The target is head decoration protein: MDQFGQNAFAPGMKSALFVPDQLVAGTLQLVTDTGVITGGAFKRGTVLGLVTASGKYTQCVKTAEDGSQAPVAILADNVDASSSDQNGGLYLMGEFNQHRVIFDNSWTVADLKKSLRPLAIFLKDSGQAPVTTS

The starting binder is a nanobody, numbered sequentially along its chain: QVQLVESGGGLVQAGGSLRLSCAASGSISSVDAFGWYRQAPGKQRELVAAINRYDRAAYGDFVKGRFTISRGNAKNTVYLQMNSLSVEDTAVYYCAAVVLLDSDDYYDYWGQGTQVTVSS

This is the structural model for those sequences.
Amino acid sequence: MDQFGQNAFAPGMKSALFVPDQLVAGTLQLVTDTGVITGGAFKRGTVLGLVTASGKYTQCVKTAEDGSQAPVAILADNVDASSSDQNGGLYLMGEFNQHRVIFDNSWTVADLKKSLRPLAIFLKDSGQAPVTTS
Amino acid sequence: QVQLVESGGGLVQAGGSLRLSCAASGSISSVDAFGWYRQAPGKQRELVAAINRYDRAAYGDFVKGRFTISRGNAKNTVYLQMNSLSVEDTAVYYCAAVVLLDSDDYYDYWGQGTQVTVSS
Repeated sequence: MDQFGQNAFAPGMKSALFVPDQLVAGTLQLVTDTGVITGGAFKRGTVLGLVTASGKYTQCVKTAEDGSQAPVAILADNVDASSSDQNGGLYLMGEFNQHRVIFDNSWTVADLKKSLRPLAIFLKDSGQAPVTTS
Repeated sequence: QVQLVESGGGLVQAGGSLRLSCAASGSISSVDAFGWYRQAPGKQRELVAAINRYDRAAYGDFVKGRFTISRGNAKNTVYLQMNSLSVEDTAVYYCAAVVLLDSDDYYDYWGQGTQVTVSS
């Protein structure tokens, strides 16, 4: 069984604890693209900036000075670009659960929310809570 | 001061079309994004369409290709072309804009809404 696009039928109790990926929120259809990811290993939901000189995406750090300090996209899938650059999927517009977006500690969610709005990337307080039942 | 004014709402039969307009005015550096929202009685307001600073458009999944958001030549005007309307599209439609003033801060502005009523 592979993880690409295939939905395994979840028998029995496995589905009792399964919660769909909660990154994407709302009913706005996502706008996606592909880009070159560089400079680290990043998980789905990481806020990305664009390095102006190279045109490559990396983690958005508010104190950066290479262009990547400005958020421009959300990473669609895990990408390990720590050893070499990798292609990755990008969300360019959409509605996202603010509790599932991953961002550098130089940001607050409030500041990030404001910076993403001109892109029509809307961070929502959607979903009741992350699944926290033990 | 920024003001958004919607127009183009009204009564239309199912299967028909309407075009909504919204103009932003006031002391504005730029309007970086527009959105159309709708709210039916007793329901939560929902995002219908958005257009960002790069003129990329996105739509709610219920739109199903029937609506098109676009900017006017002046960039401070946004349109929503609504085709193949059904009674379920009946709602008050609100224009929203993300506006850059002369600082790094963005502000949200909302219009007063325009009623769209689709008769069966």

Every structure here, and every gain, loss or tie, is a computational estimate rather than a measurement.

Binder A58 rests against target L28 and M93, and binder V98 against target R117. How do A58→V and V98→E together alter recognition of the target?

Prediction: Recognition worsens sharply, and the starting binder remains the working design. No reliable binding pose emerges. Valine may crowd a snug site, or glutamate may suit its surroundings poorly; the two effects cannot be separated.

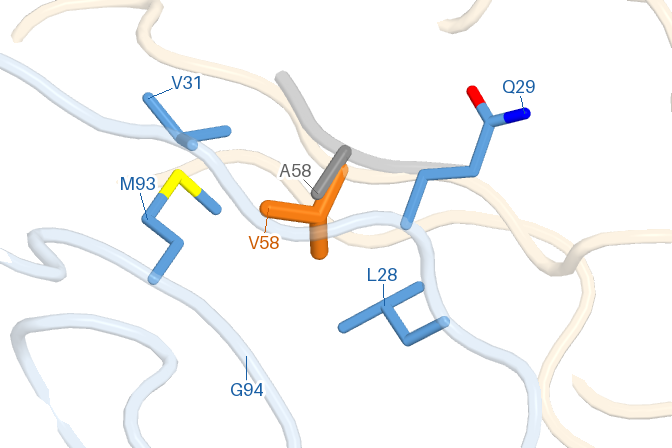
A58→V on the earlier pose near target L28 and M93, with the old side chain gray, the new one orange and target residues blue. Only one of the repeated predictions is pictured each time, with dashes for its possible hydrogen bonds; the discussion ignores those that don't recur across predictions.

Binder D108 forms a salt bridge with target R117. Is the D108→Y mutant a stronger binder than the working design, or a weaker one?

Prediction: A much weaker one, which cannot be placed on the target with confidence. Tyrosine has no negative charge to offer arginine, suggesting that the salt bridge matters.

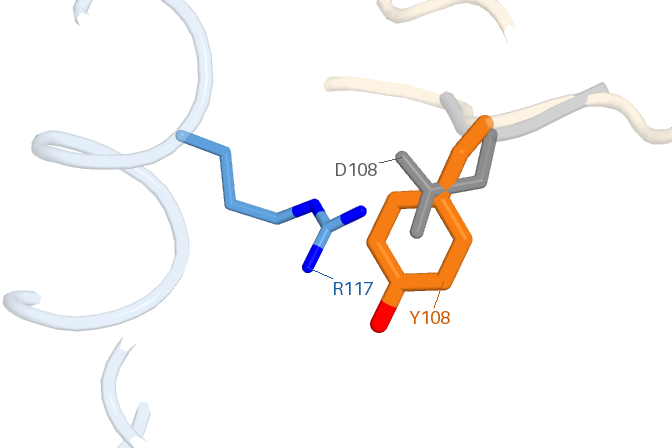
D108→Y on the earlier pose, beside target R117.

Binder N52 touches target M93 and L119 and hydrogen-bonds to the L119 backbone. Weaker or stronger: the binder with N52→P?

Prediction: Neither, and the substitution is not kept. The binder sits differently, with proline against target M93, L119 and A120. Nonpolar contact may offset the lost hydrogen bond.

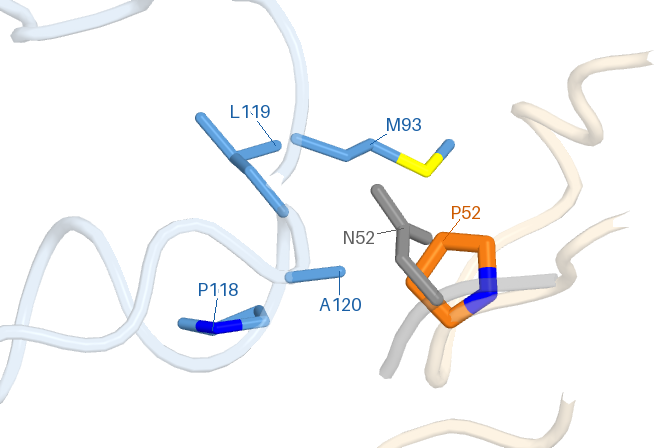
N52→P in the mutant's pose, near target M93, L119 and A120.

Binder R56 lies against target V31, L92 and M93, while binder V99 makes no lasting contact. Would the nanobody bind better or worse after R56→L and V99→P?

Prediction: Better, and both substitutions enter the working design. Leucine touches target L92 and M93, and proline stays out of contact. Leucine may suit this hydrophobic patch better than a charged arginine, or proline may stiffen CDR3.

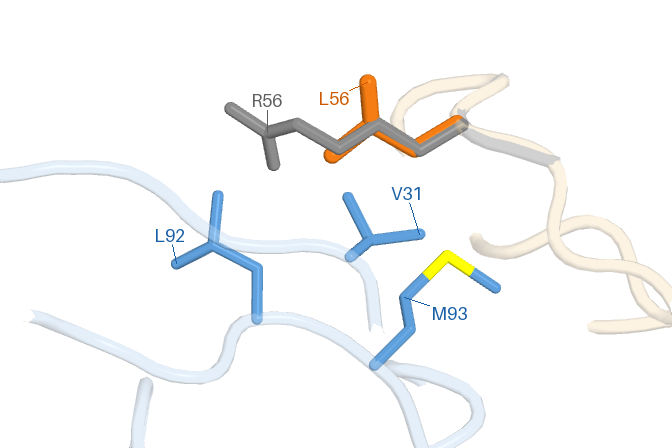
R56→L beside target V31, L92 and M93.

In the working design, binder D104 forms a salt bridge with target K114, and binder L101 has no regular partner. Is L101→D with D104→Y an upgrade for binding?

Prediction: No, it is a downgrade, and is dropped. Neither new residue holds a contact with the target. Losing the charge pair is a plausible cause, although the change at 101 may contribute.

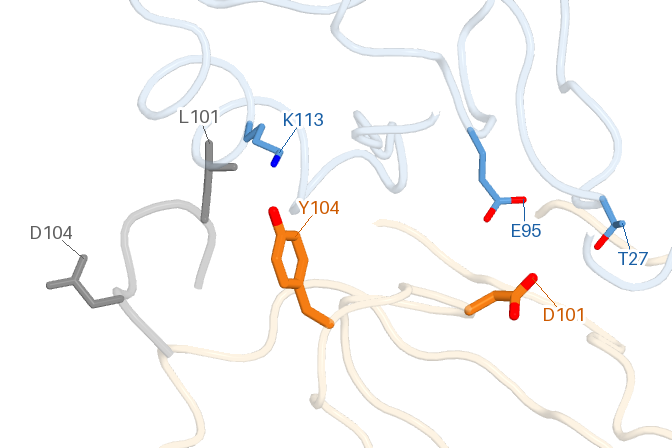
D104→Y and L101→D in the mutant's pose, with target T27, E95 and K113.

Binder A58 meets target L28 and M93, binder D108 pairs with target R117, and binder Y106 currently lacks a steady contact. Is combining A58→M, Y106→H and D108→Q a gain or a loss for binding?

Prediction: Seemingly a heavy loss, leaving no dependable pose. Added bulk at 58 and lost charge at 108 both echo earlier mutants, though no single substitution can be blamed.

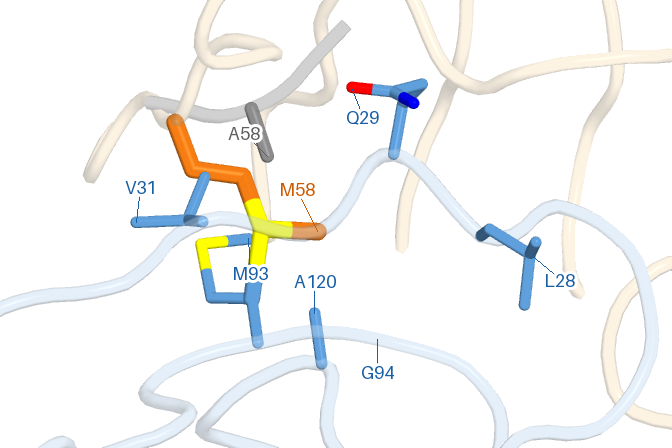
A58→M among target L28, Q29, V31 and M93.

Binder D32, in CDR1, leans on target P118. How does D32→Y change the way the binder recognises the target?

Prediction: Recognition becomes far worse, and the binder's placement is uncertain. The aromatic ring may be too large here, or the loop may depend on aspartate's polarity.

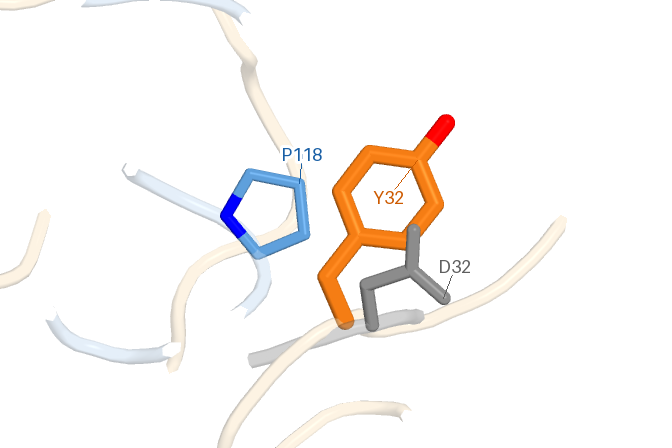
D32→Y beside target P118.

Binder A33 also touches target P118. Which better describes the A33→V mutant: stronger than the working design, or weaker?

Prediction: Much weaker, with no convincing pose. Valine adds only two methyl groups, so the fit around alanine is probably very close.

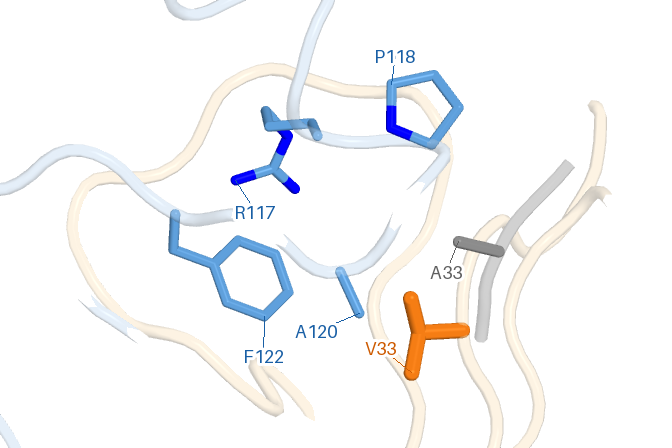
A33→V near target R117, P118, A120 and F122.

Weaker or stronger: the binder with D32→L, which replaces the aspartate touching target P118?

Prediction: Far weaker, and again without a settled pose. Leucine might seem a natural partner for a proline ring, yet it fares as poorly as tyrosine. A short polar or acidic side chain appears to be preferred.

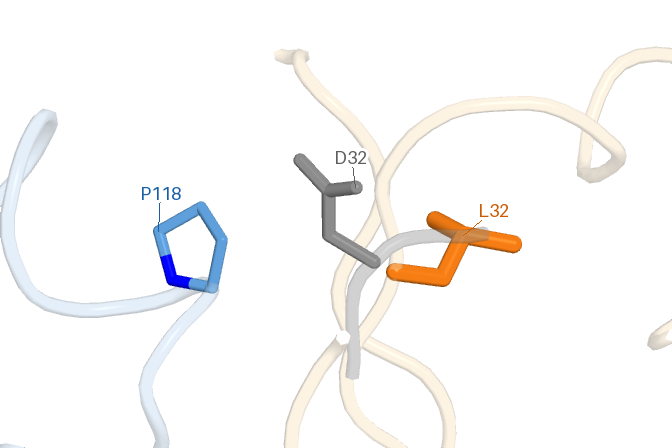
D32→L beside target P118.

Binder A58 contacts target L28 and M93, and binder D104 pairs with target K114. Would binding be better or worse after A58→D and D104→S?

Prediction: Much worse, apparently, with no trustworthy pose. Burying a charge among hydrophobic residues is likely to be costly, and serine cannot maintain the salt bridge.

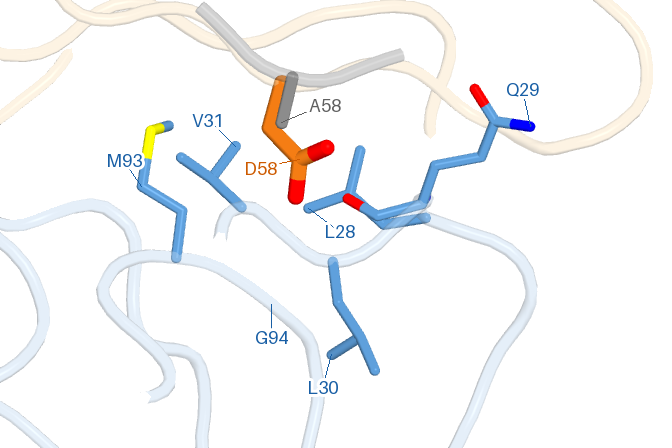
A58→D on the earlier pose, near target L28, V31 and M93.

Binder I28, in CDR1, makes no sustained contact with the target. Is I28→F an upgrade over the working design?

Prediction: Yes, it is an upgrade, and is carried forward. Phenylalanine makes no sustained contact either, so the interface does not explain the gain. It might help shape the loop that carries binder D32 and A33.

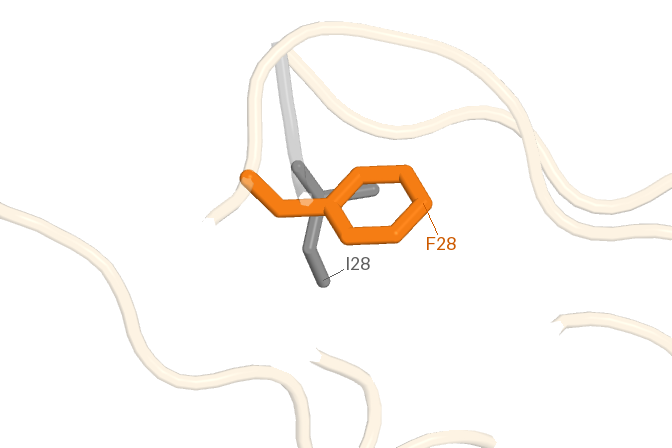
I28→F, with no target residue near enough to draw.

Binder A33 still sits against target P118. Would you call A33→I a gain or a loss for binding?

Prediction: Seemingly a large loss, with no clear way of docking. Like valine, isoleucine branches next to the backbone, which supports the idea that there is little spare room here.

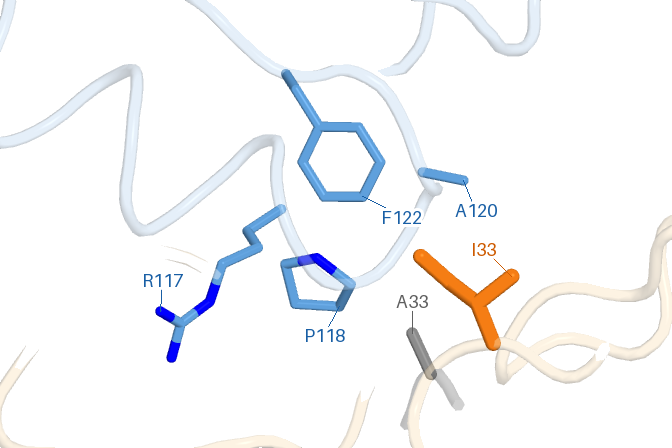
A33→I near target R117, P118, A120 and F122.

Binder R53 touches target P118 and L119 and shares a backbone-to-backbone hydrogen bond with P118. Binder V98 touches target R117. How do R53→V and V98→T affect recognition?

Prediction: Recognition worsens, and neither is kept. Valine retains the bond and contact with target P118 but loses L119, while threonine still meets target R117. The smaller surface at 53 or the added polarity at 98 could be responsible.

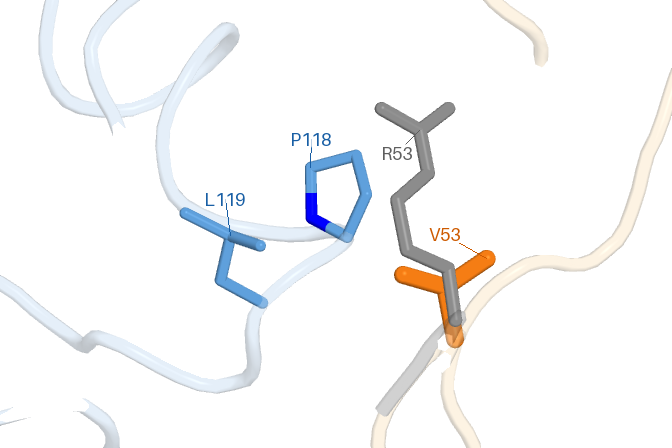
R53→V beside target P118 and L119.

Binder R53 lies on target P118 and L119, while binder V98 and D108 both engage target R117. Do R53→I, V98→F and D108→E make a stronger binder or a weaker one?

Prediction: A stronger binder, and all three join the working design. Isoleucine, like valine, loses target L119 but keeps P118 and the backbone bond, which needs no particular side chain. Phenylalanine reaches target F122 as well as R117, and glutamate preserves the salt bridge.

Elsewhere, binder Y106 gains contact and a backbone hydrogen bond with target R117, while binder L56 eases away from target L92. The added aromatic contact is an appealing explanation, but no mutant isolates it.

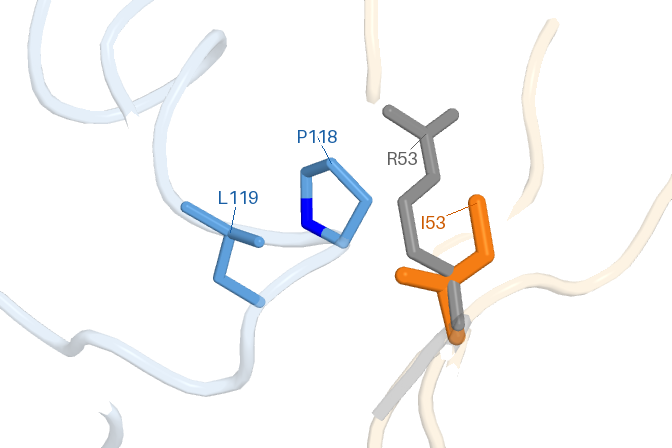
R53→I beside target P118 and L119.

Binder F98 now spans target R117 and F122, while binder L100 has no consistent contact. Weaker or stronger: the binder with F98→I and L100→G?

Prediction: Much weaker, with no reliable pose. Isoleucine may fall short of target F122, and glycine may leave CDR3 too flexible.

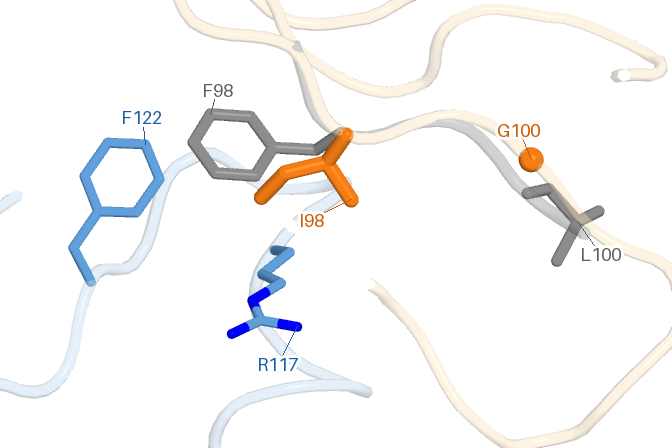
F98→I and L100→G on the earlier pose, with target R117 and F122.

Binder A33 touches target P118, and binder L56 grazes target L92 and M93. Binder N52 contacts target M93, L119 and A120, bonding to the L119 backbone. Would the nanobody bind better or worse after A33→L, N52→F and L56→E?

Prediction: Far worse, apparently, and its position is unresolved. Enlarging 33 is already suspect, phenylalanine cannot make asparagine's hydrogen bond, and glutamate brings charge to a hydrophobic patch. Any of these could contribute.

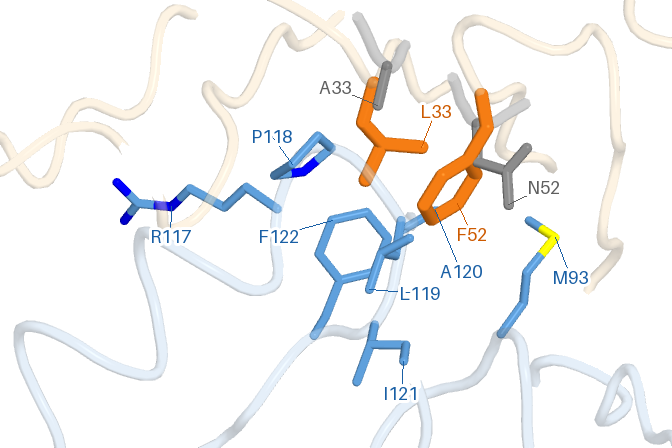
N52→F and A33→L on the earlier pose, near target M93, P118, L119 and A120.

Binder A57 only brushes target V31 and M93. Is A57→L an upgrade for binding?

Prediction: No, it is a steep downgrade. Leucine still only brushes those residues, and the pose shifts. Binder L56 settles onto target M93, but binder Y106 loses its hydrogen bond to target R117 and its contact with P118. Extra bulk in CDR2 seems to disturb the grip of CDR3.

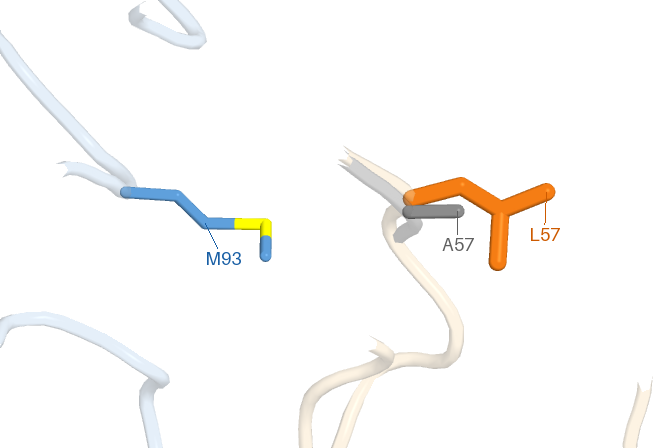
A57→L beside target M93.

Binder N52 hydrogen-bonds to target L119 and touches M93 and A120. Binder Y106 lies on target R117 and P118, hydrogen-bonding to the former, and binder E108 pairs with that same arginine. In your view, is combining N52→Q, Y106→N and E108→Y a gain or a loss?

Prediction: Seemingly a severe loss, without a credible pose. Tyrosine at 108 is damaging on its own in the starting binder, so the missing charge is a likely factor. The other two substitutions may add to the cost.

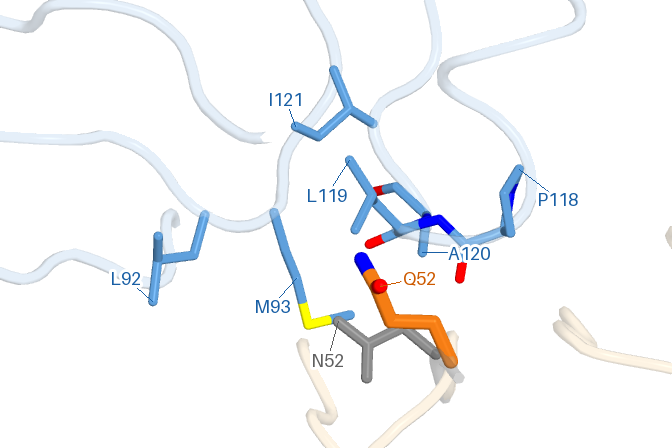
N52→Q on the earlier pose, near target M93, L119 and A120.

The best design carries I28→F, R53→I, R56→L, V98→F, V99→P and D108→E. It has a confidently modelled interface and is predicted to bind far better than the starting nanobody.

Its sequence is: QVQLVESGGGLVQAGGSLRLSCAASGSFSSVDAFGWYRQAPGKQRELVAAINIYDLAAYGDFVKGRFTISRGNAKNTVYLQMNSLSVEDTAVYYCAAFPLLDSDDYYEYWGQGTQVTVSS

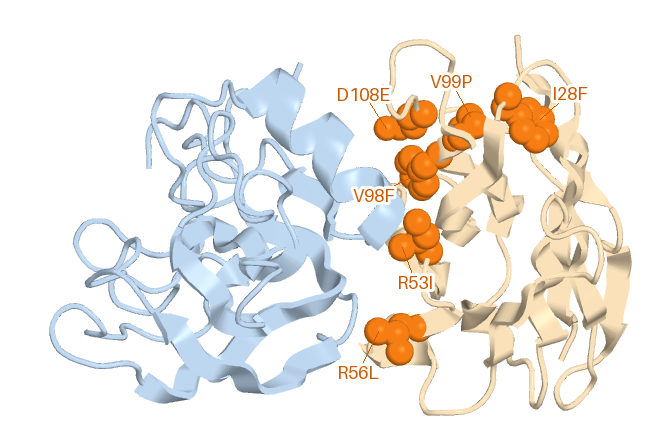
The final complex, with the target pale blue, the binder pale orange and side chains that differ from the start as orange spheres.

The predictions favor a binder that closely surrounds target R117, P118 and L119. Target R117 is best met by an acid at binder 108, accompanied by Y106 and by F98, which also reaches target F122. Around target P118, they favor aspartate at binder 32, alanine at 33 and a backbone hydrogen bond from 53. Binder N52 and Y54 cover target L119, although proline at 52 does about as well in a different pose.

Along the neighbouring hydrophobic surface, binder L47 and A58 meet target L28, while binder Y59 and D61 make backbone bonds to target Q29 and T27. Near target M93, the favored designs keep alanine at binder 57 and 58 and carry leucine at 56, though the evidence for 56 and 58, like that for 98, comes only from combined substitutions. Away from the interface, phenylalanine is favored at binder 28. The predictions argue against enlarging binder 33, 57 or 58, putting a large hydrophobic side chain at 32, or removing the negative charge at 108.